# Reshaping a minibinder for ribosome-recycling factor

Our starting design is a 92-residue minibinder whose strands and loops lie against helices of ribosome-recycling factor from Francisella tularensis subsp. tularensis. All structures and binding effects here are computed predictions, not experimental findings.

Target: MINDILKDAENRMKKSLEVLADDLAKIRTGRAQPDLLAHVTIDYYGVETPITQAANITVLDARTLGITPWEKGLSSKIEKAILTSDLGLNPTNLGDSLRVPMPALNEERRKELVKLVKSETEAGRVSIRNIRRDANGDIKELLKEKEITEDQAKKAEDDIQKITDKMIAQADALAAKKEQDLMAV

Starting binder: RRRLLNNPNYKITLYISDGIPWVEVSEEDYKFGEIEEEDDDPFAPVFVNVEGETVEGQVDLDDDDDDDDEAFFVVRHNGKTFHFVIKFTEIQ

The binder's Trp22, Phe72, Val74 and His83 cover the target's surface from Lys115 to Ala123. Further along, binder Asp40, Asp41 and Asp60 form salt bridges with target Lys140, Arg133 and Arg129, respectively. Each binder mutant is made from, and compared with, the best design so far, called the reference.

## Trp22Phe

Where does Trp22Phe stand relative to the reference?

Result: Ahead in predicted binding, so it is carried forward. The smaller ring still rests on target Lys115 and Leu116 but gives up Glu112, including a backbone hydrogen bond. Salt bridges elsewhere also disappear, so the contacts do not explain the gain.

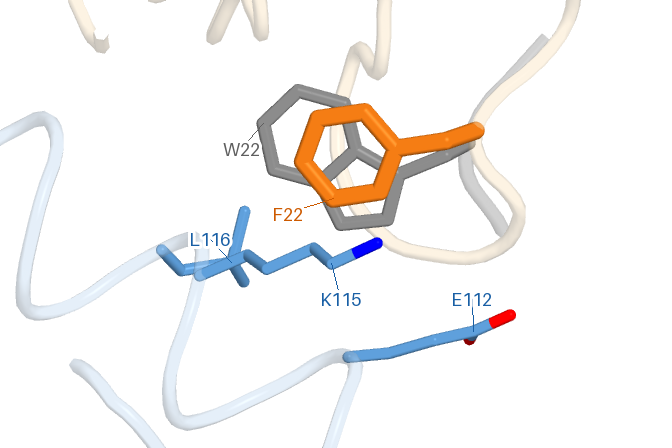
Trp22Phe, with the old side chain gray, the new one orange, and target Glu112, Lys115 and Leu116 blue. Each close-up shows one of several predicted models, with close polar atoms joined by dashes; the text follows the consensus of the predictions, so the two can differ.

## His83Thr

Does His83Thr strengthen, weaken or preserve binding?

Result: Weakens it greatly, by this estimate. Histidine lies against target Leu116, Ser119 and Glu120, hydrogen-bonding to the glutamate. The mutant cannot be placed reliably, perhaps because threonine is too short to span that patch.

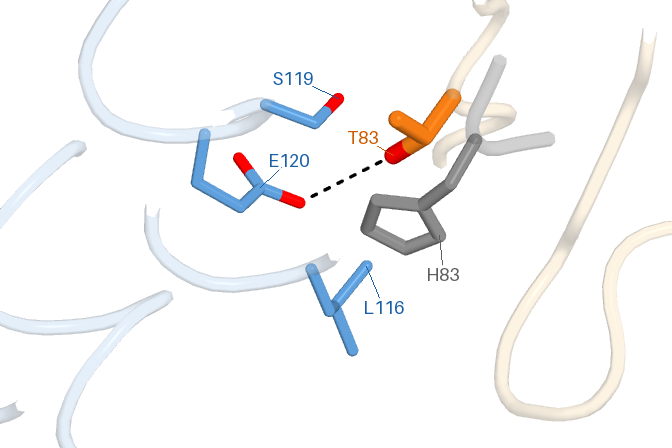
His83Thr beside target Leu116, Ser119 and Glu120.

## Phe22Arg

Phe22Arg would impair recognition of the target. True?

Result: True, and severely, in the prediction. Phenylalanine covers target Lys115 and Leu116, whereas arginine yields no dependable complex. A positive charge probably suits neither the lysine nor the nonpolar leucine.

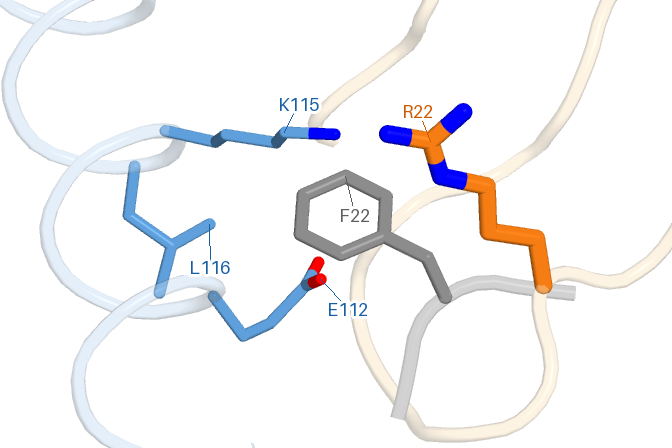
Phe22Arg beside target Glu112, Lys115 and Leu116.

## Ser17Val + Asp64Tyr + His83Leu

How does Ser17Val + Asp64Tyr + His83Leu affect the binder?

Result: It is predicted to underperform badly, with its placement uncertain. In the reference, Ser17 grazes target Leu116 and Asp64 has no lasting contact. Leucine cannot reproduce His83's hydrogen bond to target Glu120, a plausible cause that this mutant does not isolate.

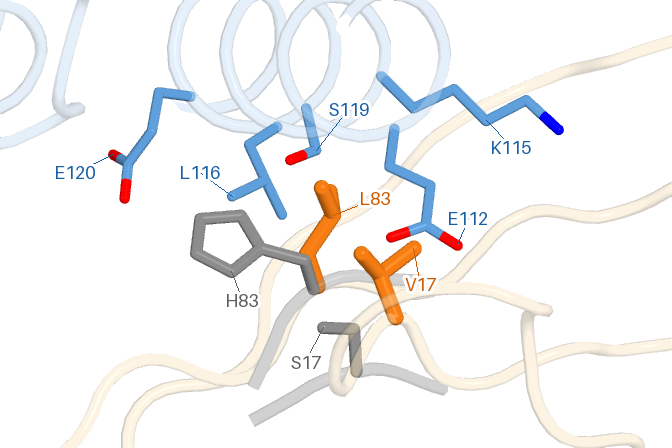
His83Leu and Ser17Val overlaid on the reference pose, near target Leu116, Ser119 and Glu120.

## Gln58Asp + Glu70Gln + Phe84His

Is Gln58Asp + Glu70Gln + Phe84His a stronger binder?

Result: No, it is modelled as far weaker, without a settled position. Gln58 meets target Val126 and hydrogen-bonds to Asn130, which a shorter aspartate may not reach. Binder Glu70 and Phe84 only skim target Lys115 and Ser119, but either mutation could contribute.

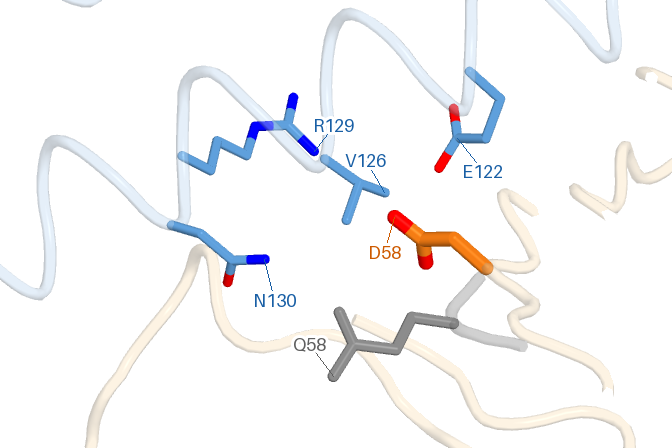
Gln58Asp overlaid on the reference pose, near target Val126 and Asn130.

## Val74Tyr

Does Val74Tyr leave the target bound more firmly?

Result: No, less firmly, as computed. Valine fits against target Ser119 and Glu120. The mutant finds no convincing fit, suggesting too little room for a bulky ring.

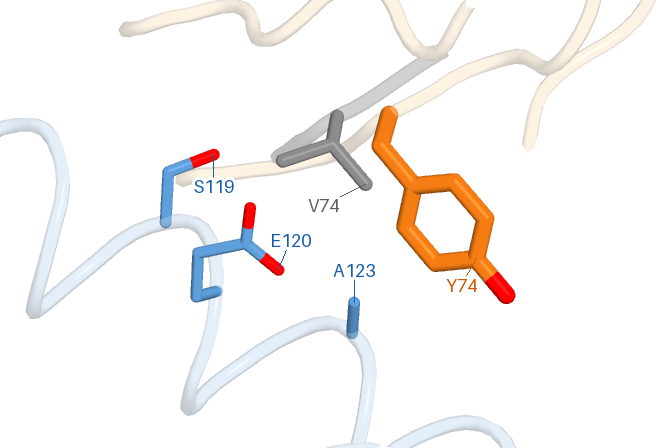
Val74Tyr beside target Ser119, Glu120 and Ala123.

## Phe73Tyr

Where does Phe73Tyr stand against the reference?

Result: Far behind in predicted binding, with no trustworthy placement. Phe73 only brushes target Ser119, so contacts explain little. The added hydroxyl might disturb the binder's own packing.

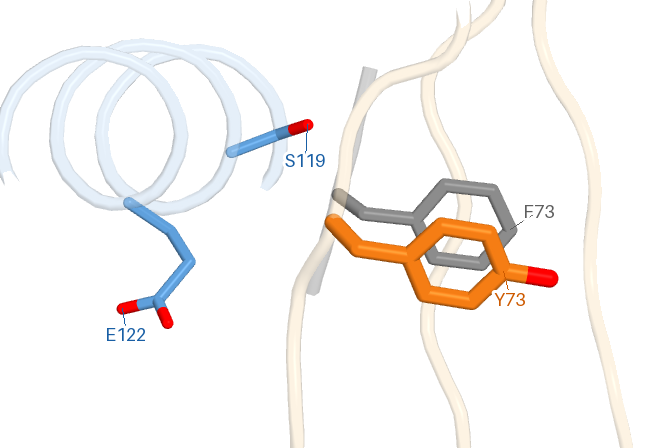
Phe73Tyr near target Ser119 and Glu122.

## Asp62Leu

Would you expect Asp62Leu to strengthen, weaken or preserve binding?

Result: It strengthens predicted binding and joins the reference. Aspartate has no regular partner, while leucine lightly touches target Arg129. Elsewhere, binder Arg1 and Asp39 gain salt bridges to target Glu122 and Lys140, and binder Glu36 gains a backbone hydrogen bond to target Arg133. The benefit may therefore be partly indirect.

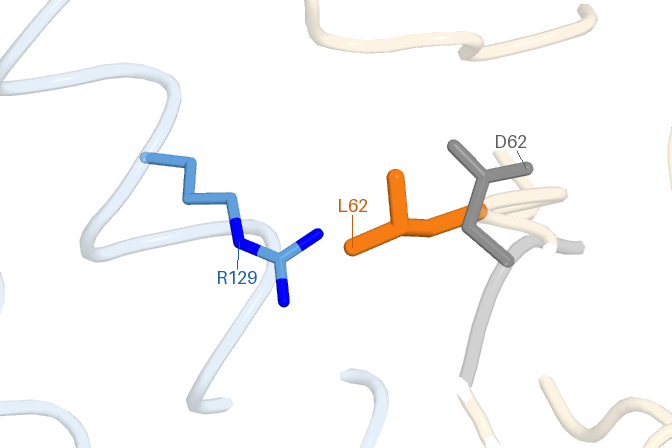
Asp62Leu beside target Arg129.

## Asp64Glu

Is it true that Asp64Glu would impair recognition?

Result: True, according to the prediction. Neither acid holds the target, yet the contacts just gained by binder Arg1, Glu36 and Asp39 vanish, while its Asp63 pairs with target Arg125. The longer side chain may shift the loop.

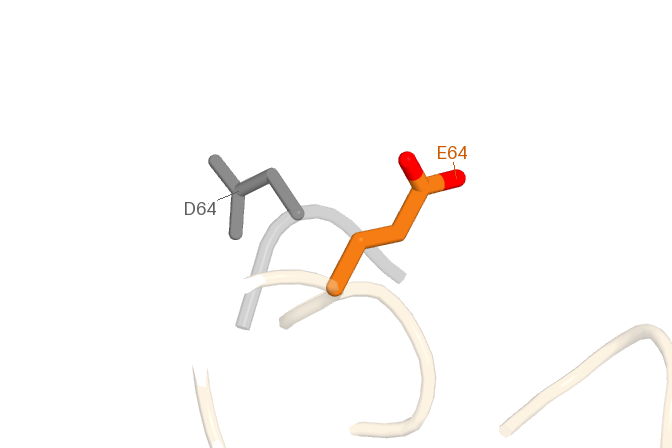
Asp64Glu, with no target residue close enough to draw.

## Phe22Gln + Phe43Asp + Phe73Ile

How does Phe22Gln + Phe43Asp + Phe73Ile compare with the reference?

Result: It is expected to do far worse, and its docking is unresolved. It removes Phe22's ring from target Lys115 and Leu116, and Phe43's from target Val126, Arg129 and Arg133, along with the scarcely contacting Phe73. Lost nonpolar surface is a likely cause, though the blame cannot be divided.

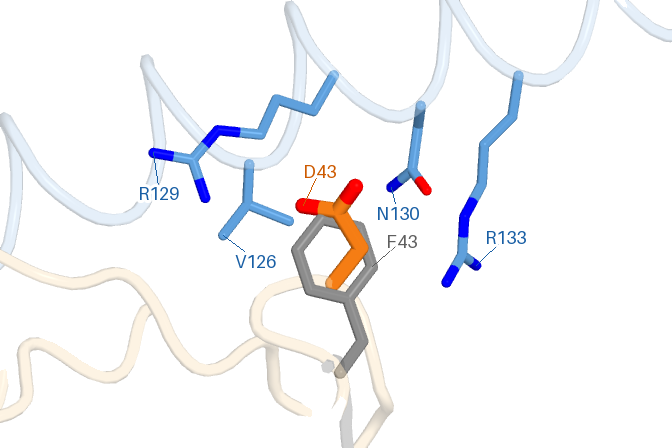
Phe43Asp overlaid on the reference pose, near target Val126, Arg129 and Arg133.

## Asp65Asn

Does Asp65Asn make a stronger binder?

Result: No, a weaker one, as modelled. The loop loses a charge, and neither residue engages the target steadily. Binder Arg1, Glu36 and Asp39 again lose contacts, hinting at an indirect effect.

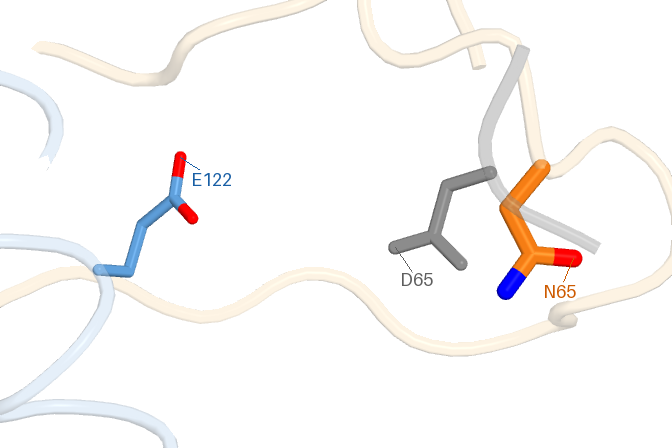
Asp65Asn near target Glu122.

## Phe22Val + Phe72Met + Phe73Asp

Is the target held more firmly with Phe22Val + Phe72Met + Phe73Asp?

Result: No, much less firmly by prediction, and no clear arrangement emerges. Phe72 spreads over target Lys115, Lys118, Ser119 and Glu122, adjoining the patch under binder Phe22. Flexible methionine and small valine may cover this surface poorly, and aspartate may unsettle the strand.

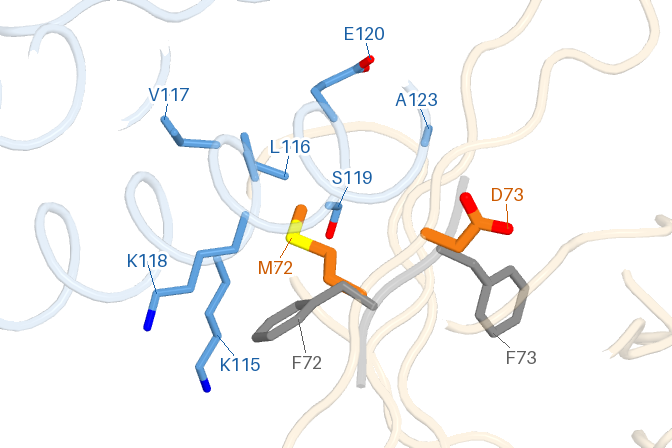
Phe72Met and Phe73Asp overlaid on the reference pose, near target Lys115, Lys118 and Ser119.

## Lys31Glu + Val50Ile + Leu62Asp

Where would you place Lys31Glu + Val50Ile + Leu62Asp?

Result: Behind the reference in computed binding. Binder positions 31 and 50 make no sustained contact before or after. Restoring Asp62 removes the light touch on target Arg129, and binder Asp41 loses its bridge to target Arg133. This agrees with leucine's earlier advantage, though the other mutations may contribute.

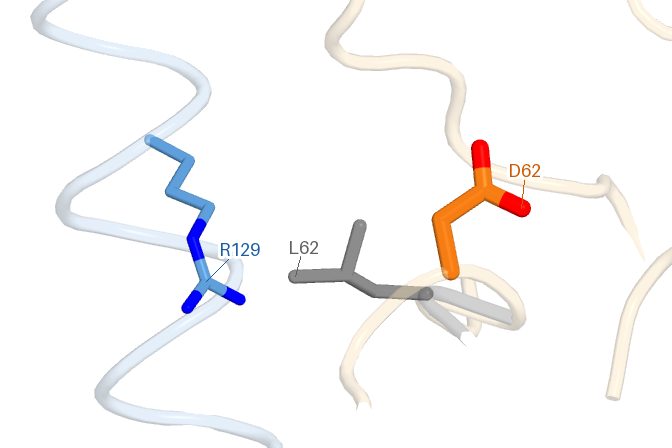
Leu62Asp beside target Arg129.

## Ile20Glu + Pro21Ser + Asp60Ser

Does Ile20Glu + Pro21Ser + Asp60Ser strengthen, weaken or preserve binding?

Result: Strengthens it, by this estimate, and all three are kept. Asp60 pairs with target Arg129 but sits near negatively charged Glu122; neutral serine hydrogen-bonds to both, plausibly relieving repulsion. Binder position 20 trades contact with target Glu112 and Leu113 for a backbone hydrogen bond to Arg109, while position 21 still grazes Glu112. Binder Glu38 also gains a bridge to target Lys140. No mutation can take sole credit.

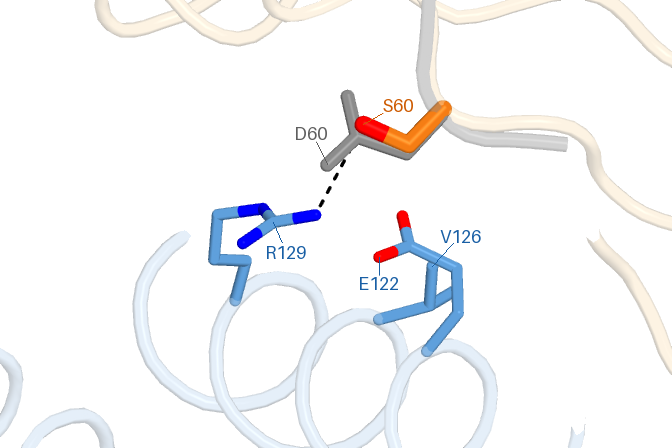
Asp60Ser beside target Glu122, Val126 and Arg129.

## Arg1Met + Asp39Pro + Gln58Ala

Arg1Met + Asp39Pro + Gln58Ala would impair recognition. True?

Result: True, predicted recognition suffers. None of the new residues keeps a stable contact. Proline forfeits Asp39's bonds to target Arg132, Asn136 and Lys140, alanine loses target Val126 and Asn130, and methionine drops a marginal contact with target Glu122.

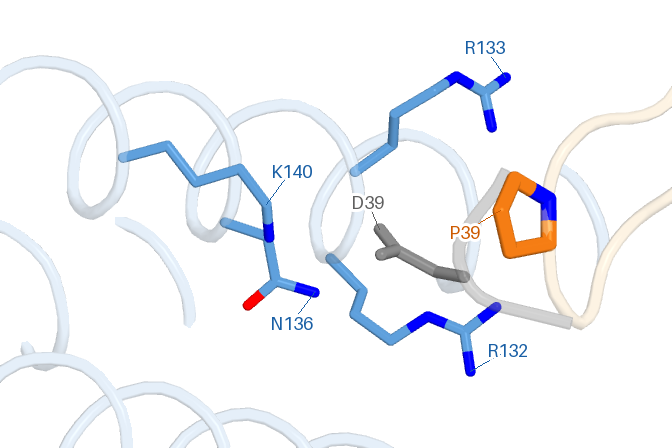
Asp39Pro near target Arg132, Asn136 and Lys140.

## Gln58Lys

How does Gln58Lys perform against the reference?

Result: It is predicted to underperform. Lysine loses glutamine's hold on target Val126 and Asn130, and binder Glu38 and Asp39 release target Lys140. A positive charge may be unwelcome beside this arginine-rich stretch.

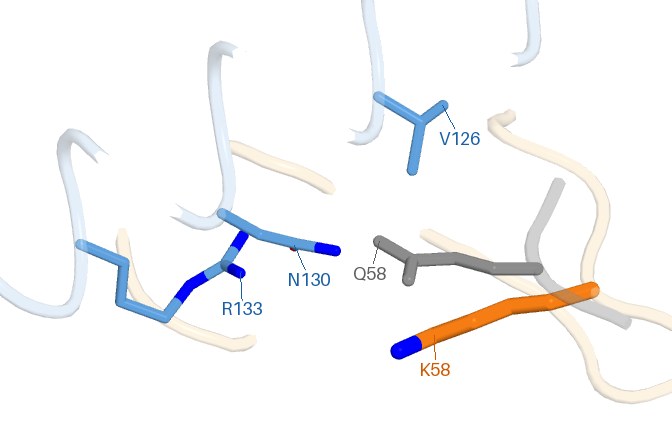
Gln58Lys near target Val126, Asn130 and Arg133.

## Arg1Asn + Phe22Leu + Phe73Asn

Is Arg1Asn + Phe22Leu + Phe73Asn a stronger binder?

Result: No, it is computed to be much weaker, with no reliable orientation. Binder Arg1 and Phe73 hardly reach the target, whereas Phe22 covers target Glu112, Lys115 and Leu116. Leucine may replace that ring poorly, but position 73 is also sensitive on its own.

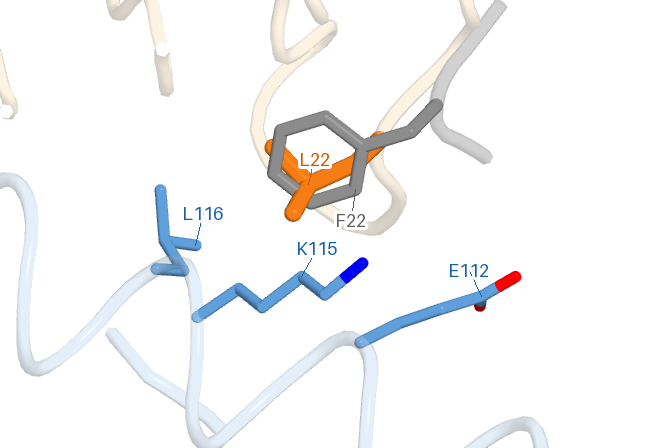
Phe22Leu beside target Glu112, Lys115 and Leu116.

## What this target wants

The best design carries Ile20Glu + Pro21Ser + Trp22Phe + Asp60Ser + Asp62Leu. Its predicted binding is far better than the starting design's, and its interface is modelled with confidence.

Final binder: RRRLLNNPNYKITLYISDGESFVEVSEEDYKFGEIEEEDDDPFAPVFVNVEGETVEGQVSLLDDDDDDDEAFFVVRHNGKTFHFVIKFTEIQ

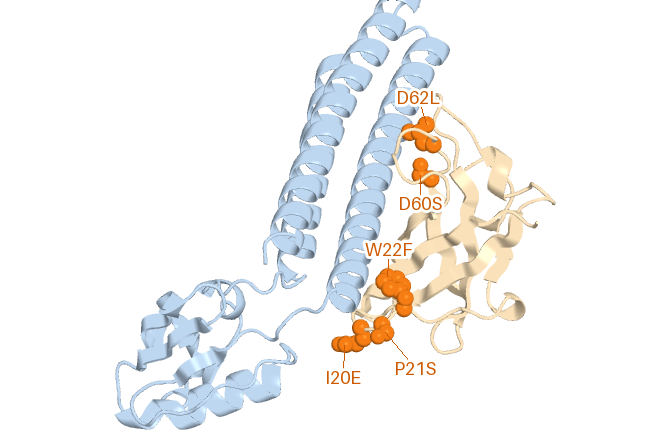
The final complex, with the target pale blue, the binder pale orange and the changed side chains as orange spheres.

The predictions favor close packing over the target's Lys115 to Ala123 stretch, with phenylalanine at binder position 22, compact valine at 74 and hydrogen-bonding histidine at 83. Binder Phe72 and, further along, Phe43 also carry the interface, though neither is tested alone.

Around this center, they favor neutral hydrogen-bonding residues at binder positions 58 and 60, leucine at 62, and acids at 38, 39 and 41 facing target Arg129, Arg133 and Lys140. They disfavor positive charge at binder positions 22 and 58, bulk at 74, and the replacements tried for Phe73, Asp64 and Asp65, which matter despite making little direct contact.